# Mutating a minibinder against a viral HNH endonuclease

The target was a viral HNH endonuclease, or possibly a single domain of one.

Target sequence: MYISKKMKCISVNHGRSGMFKPGEIYMAQKLKSSTGSFYVRNSKGHLMFLNGGEGTKVMAHAMVIAEFEEVKDGDK

The site combined a strand surface, carrying target Tyr39, Arg41, Leu47 and Phe49, with a small, polar loop running from target Ser33 to Ser37. The binder was an 82-residue minibinder.

Starting sequence: SKLDKLYEELKKRFENVKEEEEGLLEVPLSAKYSKREVASAVRELAKRFGISEKNIAIGFLTIEGEEPKIEVAVEDDKNLLN

All structures and outcomes here came from computational predictions of the interface, and none was confirmed by experiment. Each mutant was built on the running best and compared with it, and every mutation refers to the binder.

## The binder strands facing target Thr35, Ser37 and Phe49

The mutation p.Glu71Asp was computed to be strongly unfavorable. In the starting design, Glu71 on binder strand 4 hydrogen-bonded to the side chain and backbone of target Ser37 and lay against target Phe49. Aspartate keeps the charge but is one methylene shorter, so reach may have mattered in this pose. The mutant could not be placed reliably on the target, leaving its contacts unknown.

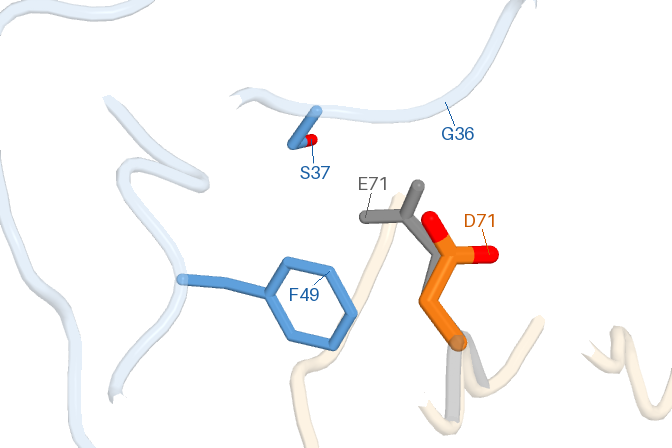
The p.Glu71Asp mutant laid onto the earlier pose, with the old side chain in gray, the new one in orange, and target Gly36, Ser37 and Phe49 in blue. Throughout, dashed lines are the polar contacts of just the one model drawn; some don't hold up in repeat predictions, and the text doesn't count them.

On strand 2, p.Glu26Arg was computed to be unfavorable. Binder Glu26 had only grazed target Thr35, and the arginine mutant gave no trustworthy binding geometry. So faint a contact did not explain the result.

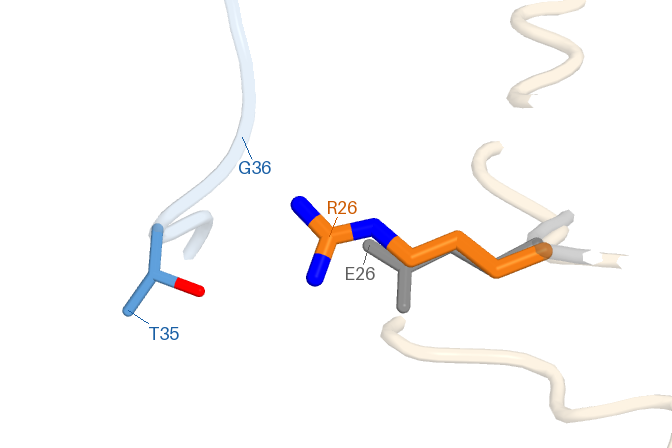
The p.Glu26Arg mutation beside target Thr35 and Gly36.

The charge reversal p.Glu71Lys came out as strongly unfavorable in the computation. Again, no dependable pose emerged. The lysine side chain cannot accept hydrogen bonds as a carboxylate does, which probably made it a poor partner for target Ser37.

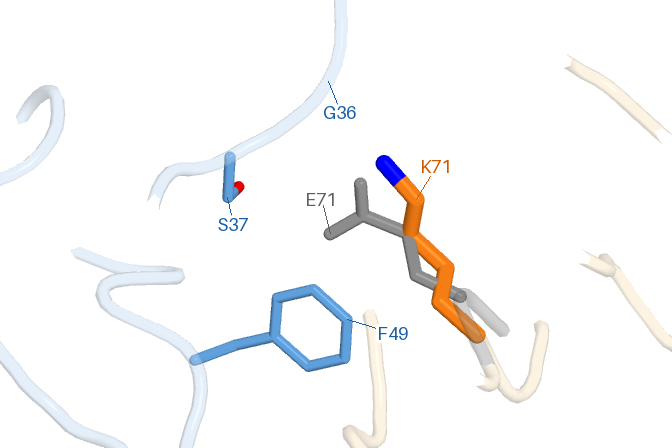
The p.Glu71Lys mutation with target Gly36, Ser37 and Phe49.

On strand 3, p.Ile58Val was computed to be roughly neutral and was not kept. Both isoleucine and valine merely brushed target Phe49, so the missing methyl group apparently contributed little to the interface.

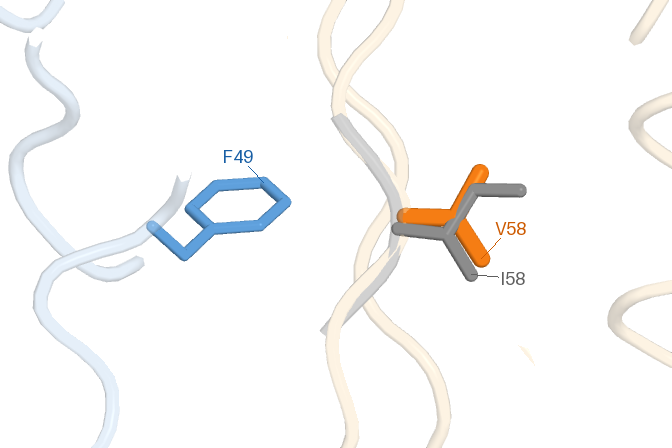
The p.Ile58Val mutation next to target Phe49.

The computed effect of p.Glu26Asp was unfavorable, and the starting design remained the running best. Glutamate had made only its marginal contact with target Thr35, and with the shorter acid the binder's placement became uncertain. The contacts offered no clear cause.

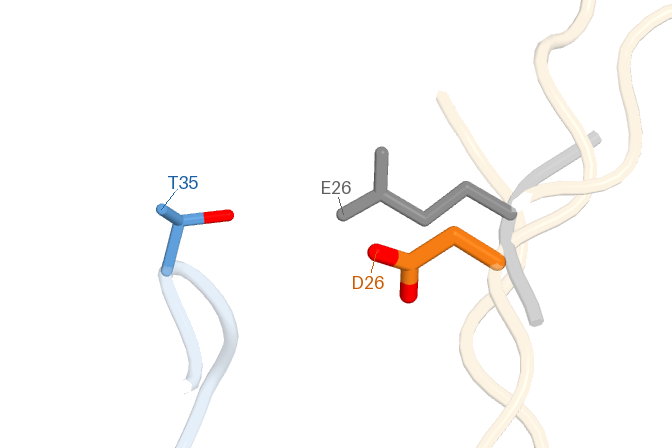
The p.Glu26Asp mutation near target Thr35.

## Along the target's Ser33 to Ser37 loop

The loop mutation p.Glu21Asn was computed to make essentially no difference and was set aside. Binder Glu21 had skimmed target Leu31 and Ser33, whereas asparagine rested against that leucine. Binder Glu53 also met target His46, but the added packing brought no net benefit.

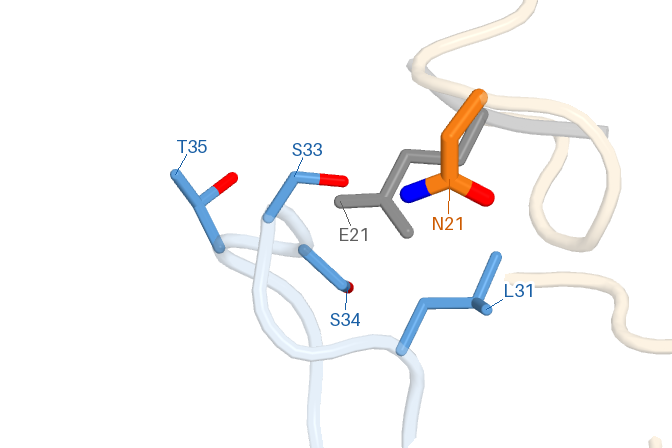
The p.Glu21Asn mutation with target Leu31, Ser33, Ser34 and Thr35.

On strand 2, p.Pro28Phe was computed to be favorable and became the running best. Proline had made no persistent contact with the target, while the phenylalanine lay against target Gly36. Glycine leaves its backbone accessible, and a flat ring plausibly suited that surface.

The pose shifted as well. Binder Leu24 moved from target Phe49 to target Tyr2, Leu31 and Tyr39. Binder Glu20 lost its hydrogen bond to target Thr35, and binder Lys35 stopped packing against target His61. Later mutations therefore met a somewhat different interface.

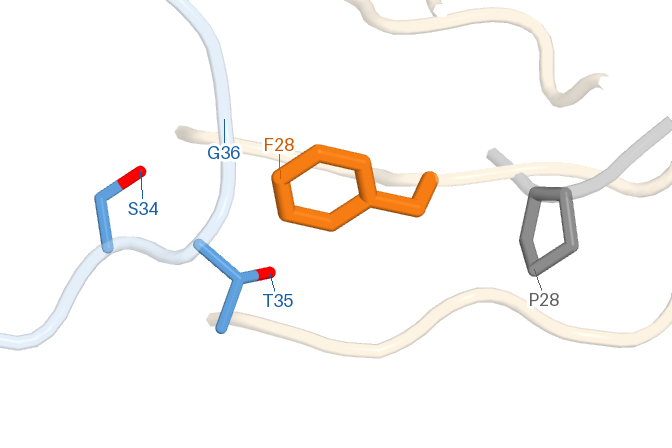
The p.Pro28Phe mutation with target Ser34, Thr35 and Gly36, the old binder laid onto the new pose.

Repeated in this background, p.Glu71Asp was computed to be unfavorable. Aspartate stayed against target Phe49 but lost the hydrogen bonds that glutamate made to the side chain and backbone of target Ser37. In this setting, the shorter acid seemed unable to reach the loop.

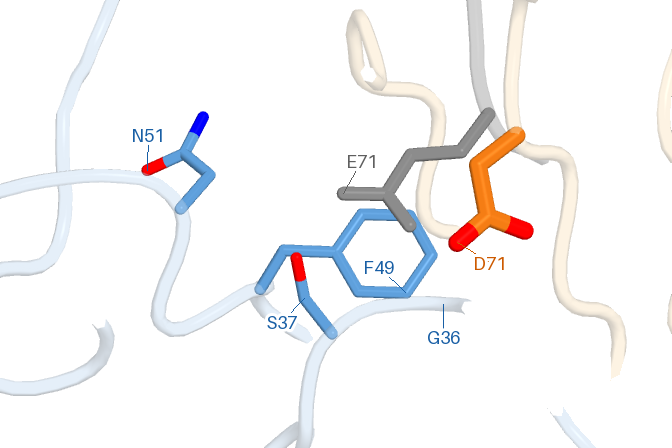
The p.Glu71Asp mutation among target Gly36, Ser37, Phe49 and Asn51.

Also repeated in this background, p.Glu26Arg was computed to be favorable and was carried forward with p.Pro28Phe. Binder Glu26 had by now formed a hydrogen bond to target Ser34. Arginine bonded to that serine too, while lying against target Gly36 and hydrogen-bonding to the backbone of target Ser37. A long side chain tipped with hydrogen-bond donors is well suited to exposed loop oxygens.

Binder Glu19 also engaged target Ser34 and the Thr35 backbone, although binder Leu24 left target Tyr2 and Leu31, and binder Lys54 left target Gly45. Since the same mutation had been unfavorable in the starting design, its benefit probably depended on the pose that came with binder Phe28.

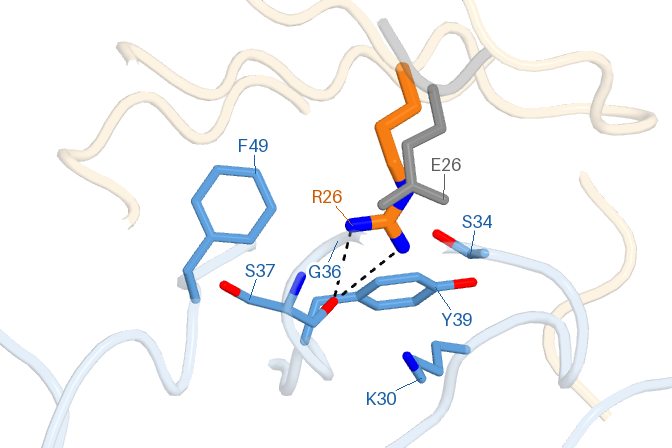
The p.Glu26Arg mutation with target Ser34, Gly36, Ser37 and their neighbors.

At the same position, p.Arg26His was computed to be unfavorable. Histidine kept the hydrogen bond to target Ser34 and touched target Gly36 and Phe49, but the bond to the target Ser37 backbone disappeared. Hydrogen bonds were also lost from binder Glu19 to target Ser34 and Thr35, and from binder Glu21 to target Tyr2. The compact ring apparently could not substitute for arginine's reach.

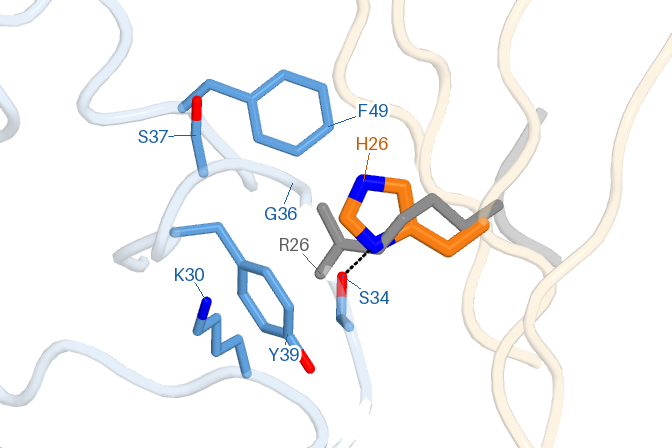
The p.Arg26His mutation facing target Ser34, Gly36, Ser37 and Phe49.

For p.Phe28Ala, the computed outcome was unfavorable. The ring's contact with target Gly36 vanished, and alanine found no lasting replacement. Binder Arg26 also lost its bond to target Ser34, and binder Glu71 came away from target Gly36. This suggested that the earlier gain owed something to the ring itself, beyond the removal of proline.

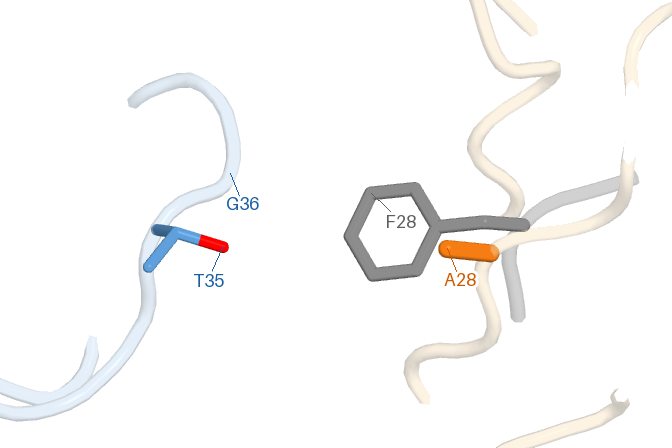
The p.Phe28Ala mutation beside target Thr35 and Gly36.

## The target strands around Tyr2, Tyr39, Arg41 and Leu47

The strand 2 mutation p.Leu24Ile was computed to be unfavorable. Both isomers sat against target Tyr39, but binder Glu21 lost its hydrogen bond and packing with target Tyr2, and binder Glu19 lost a bond to target Thr35. Moving the branch point closer to the backbone may have disturbed these neighbors.

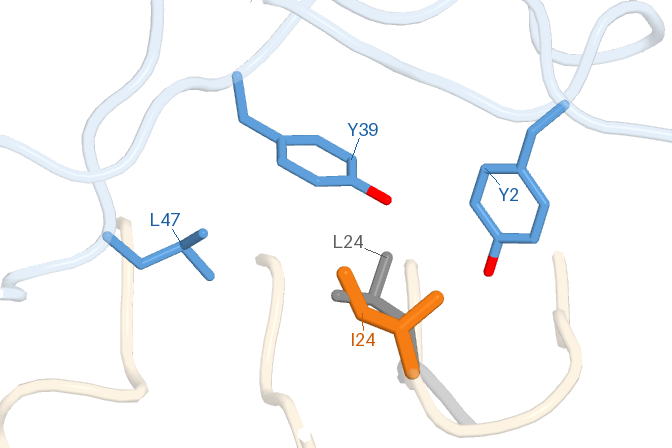
The p.Leu24Ile mutation with target Tyr2, Tyr39 and Leu47.

In the loop before strand 3, p.Asn55Leu gave an unfavorable computed result. Asparagine had hydrogen-bonded to target Arg41, whereas leucine only grazed target Arg41 and Leu47. The backbone of binder Lys54 also lost its bond to that arginine, and binder Ala57 parted from target Met48. Leucine is similar in size to asparagine but has no side-chain oxygen to offer a guanidinium group, which likely accounted for the loss.

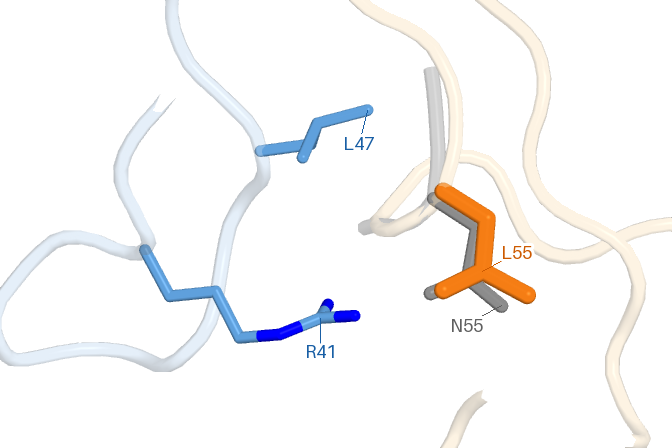
The p.Asn55Leu mutation next to target Arg41 and Leu47.

On strand 3, p.Ala57Val was computed to be strongly unfavorable. Valine touched the same target residues as alanine: Leu47, Met48 and Phe49. Farther away, binder Glu19 lost its hold on target Ser34 and the Thr35 backbone, while binder Glu20 took over at the serine. The local contacts did not explain so large a penalty, though extra bulk in a snug spot could have nudged the rest of the interface.

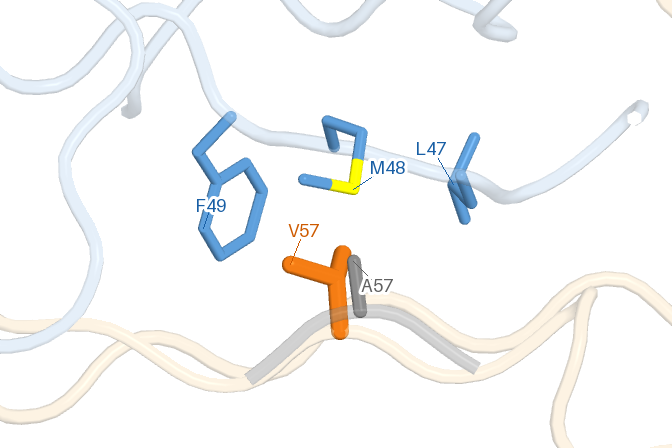
The p.Ala57Val mutation against target Leu47, Met48 and Phe49.

The p.Glu21Trp mutant was computed to be unfavorable. In the running best, binder Glu21 hydrogen-bonded to target Tyr2 and nestled against both that tyrosine and target Leu31. Tryptophan managed only a glancing contact with the leucine, and bonds from binder Glu19 to target Thr35 and from binder Arg26 to target Ser34 were lost. The tyrosine hydroxyl seemed better served by an acceptor than by a large ring.

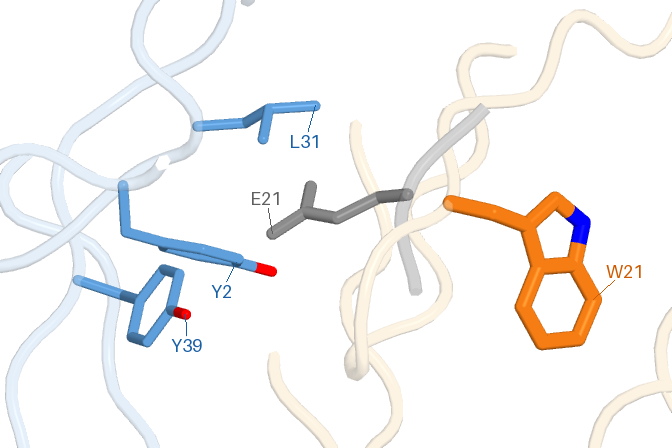
The p.Glu21Trp mutation near target Tyr2, Leu31 and Tyr39.

With p.Asn55Thr, the computed effect was strongly unfavorable. Threonine just skimmed target Leu47, and target Arg41 again lost its hydrogen bonds to binder position 55 and the binder Lys54 backbone. Together with the leucine mutant, this implied that neither similar size nor polarity alone sufficed, and that asparagine placed an acceptor at a suitable distance.

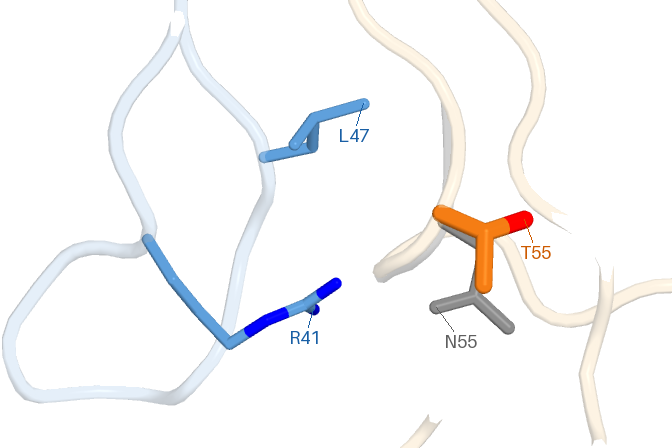
The p.Asn55Thr mutation with target Arg41 and Leu47.

## Where the target loop meets Phe49

Made on the design carrying Arg26 and Phe28, p.Glu71Asp was computed to be favorable and joined the running best. Glutamate had lain against target Gly36, Ser37 and Phe49, bonding to the serine's side chain and backbone. Aspartate retained only the backbone bond and the phenylalanine contact.

Elsewhere, binder Glu21 gained a hydrogen bond to target Tyr39, binder Arg26 reached target Phe49, and binder Leu61 met target Gly36. Bonds from the binder Glu22 backbone to target Tyr2 and from binder Arg26 to target Ser34 were given up. Only p.Glu26Arg separated this background from the previous test of aspartate. Perhaps, once arginine also held the target loop, a shorter acid let the surrounding residues settle closer.

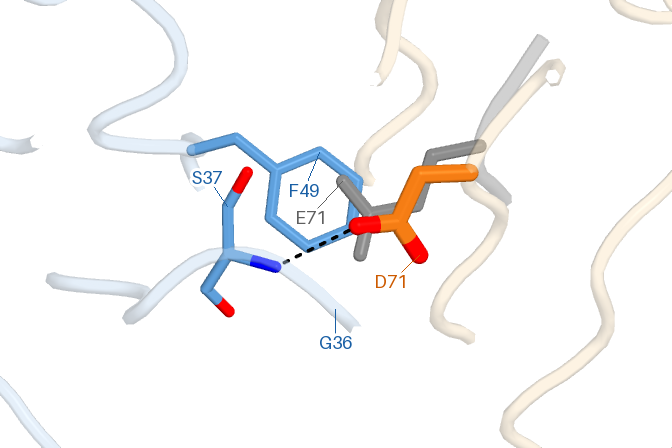
The p.Glu71Asp mutation beside target Gly36, Ser37 and Phe49.

Back on strand 2, p.Phe28Ser was computed to be strongly unfavorable. The ring had covered target Thr35 and Gly36, while serine made no stable contact, and binder Glu19 lost its hydrogen bonds to target Ser34 and Thr35. As with alanine, a small side chain here appeared to leave nearby polar contacts unsupported.

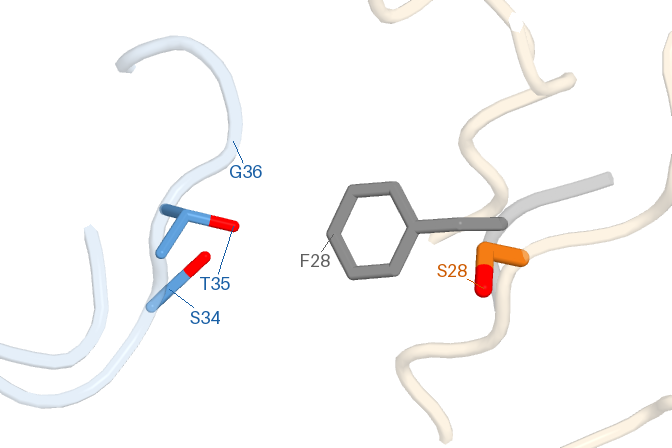
The p.Phe28Ser mutation with target Ser34, Thr35 and Gly36.

On strand 4, p.Ala73Met had a strongly unfavorable computed effect. Alanine had sat against target Phe49, and methionine reached target Tyr39 as well, but the pose shifted. Binder Glu19 lost contacts with target Ser34 and the Thr35 backbone, and new loop contacts from binder Glu21 and Arg26 did not compensate. The longer side chain probably acted as a wedge.

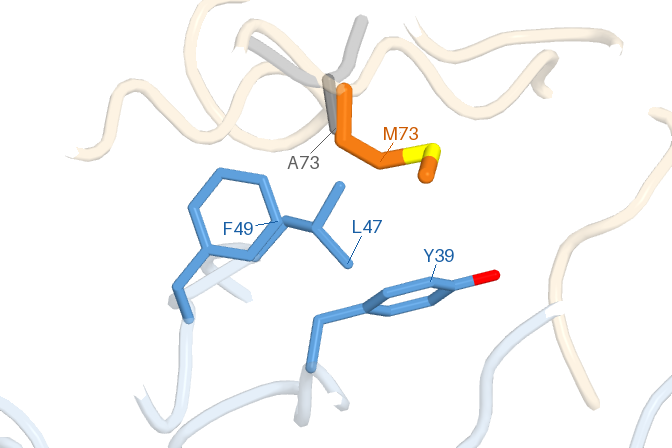
The p.Ala73Met mutation among target Tyr39, Leu47 and Phe49.

## The interface as a whole

The overall best design was p.Glu26Arg + p.Pro28Phe + p.Glu71Asp. It was computed to be far more favorable than the start, and its interface was predicted with confidence.

Final sequence: SKLDKLYEELKKRFENVKEEEEGLLRVFLSAKYSKREVASAVRELAKRFGISEKNIAIGFLTIEGEEPKIDVAVEDDKNLLN

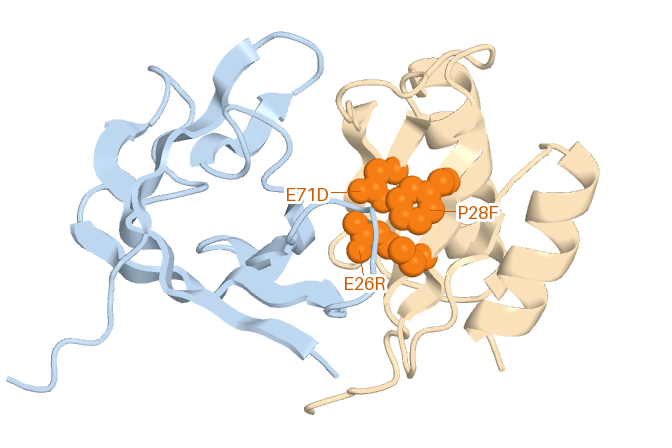
The whole final complex, with the target in pale blue, the binder in pale orange and the side chains that differ from the start as orange spheres.

At the target loop, the predictions favored an aromatic ring at binder position 28 over target Thr35 and Gly36, with arginine at 26 and an acid at 71 both bonding to the target Ser37 backbone. These preferences were linked: arginine helped only after the ring was present, and aspartate beat glutamate only after both. Binder Glu19, never mutated itself, bonded to target Ser34 and Thr35, and many unfavorable mutants disturbed it.

On the target strands, the predictions favored alanine at binder positions 57 and 73 against target Phe49, leucine at binder 24 against target Tyr39, and glutamate at binder 21 toward target Tyr2 and Tyr39. Target Arg41 was met by binder Asn55, the binder Lys54 backbone and a salt bridge from binder Glu75, although only the asparagine was probed.

The changes to avoid, according to the predictions, were added bulk at binder positions 21, 57 and 73, small side chains at 28, isoleucine at 24, shorter residues in place of Arg26, lysine at 71, and loss of the amide at 55.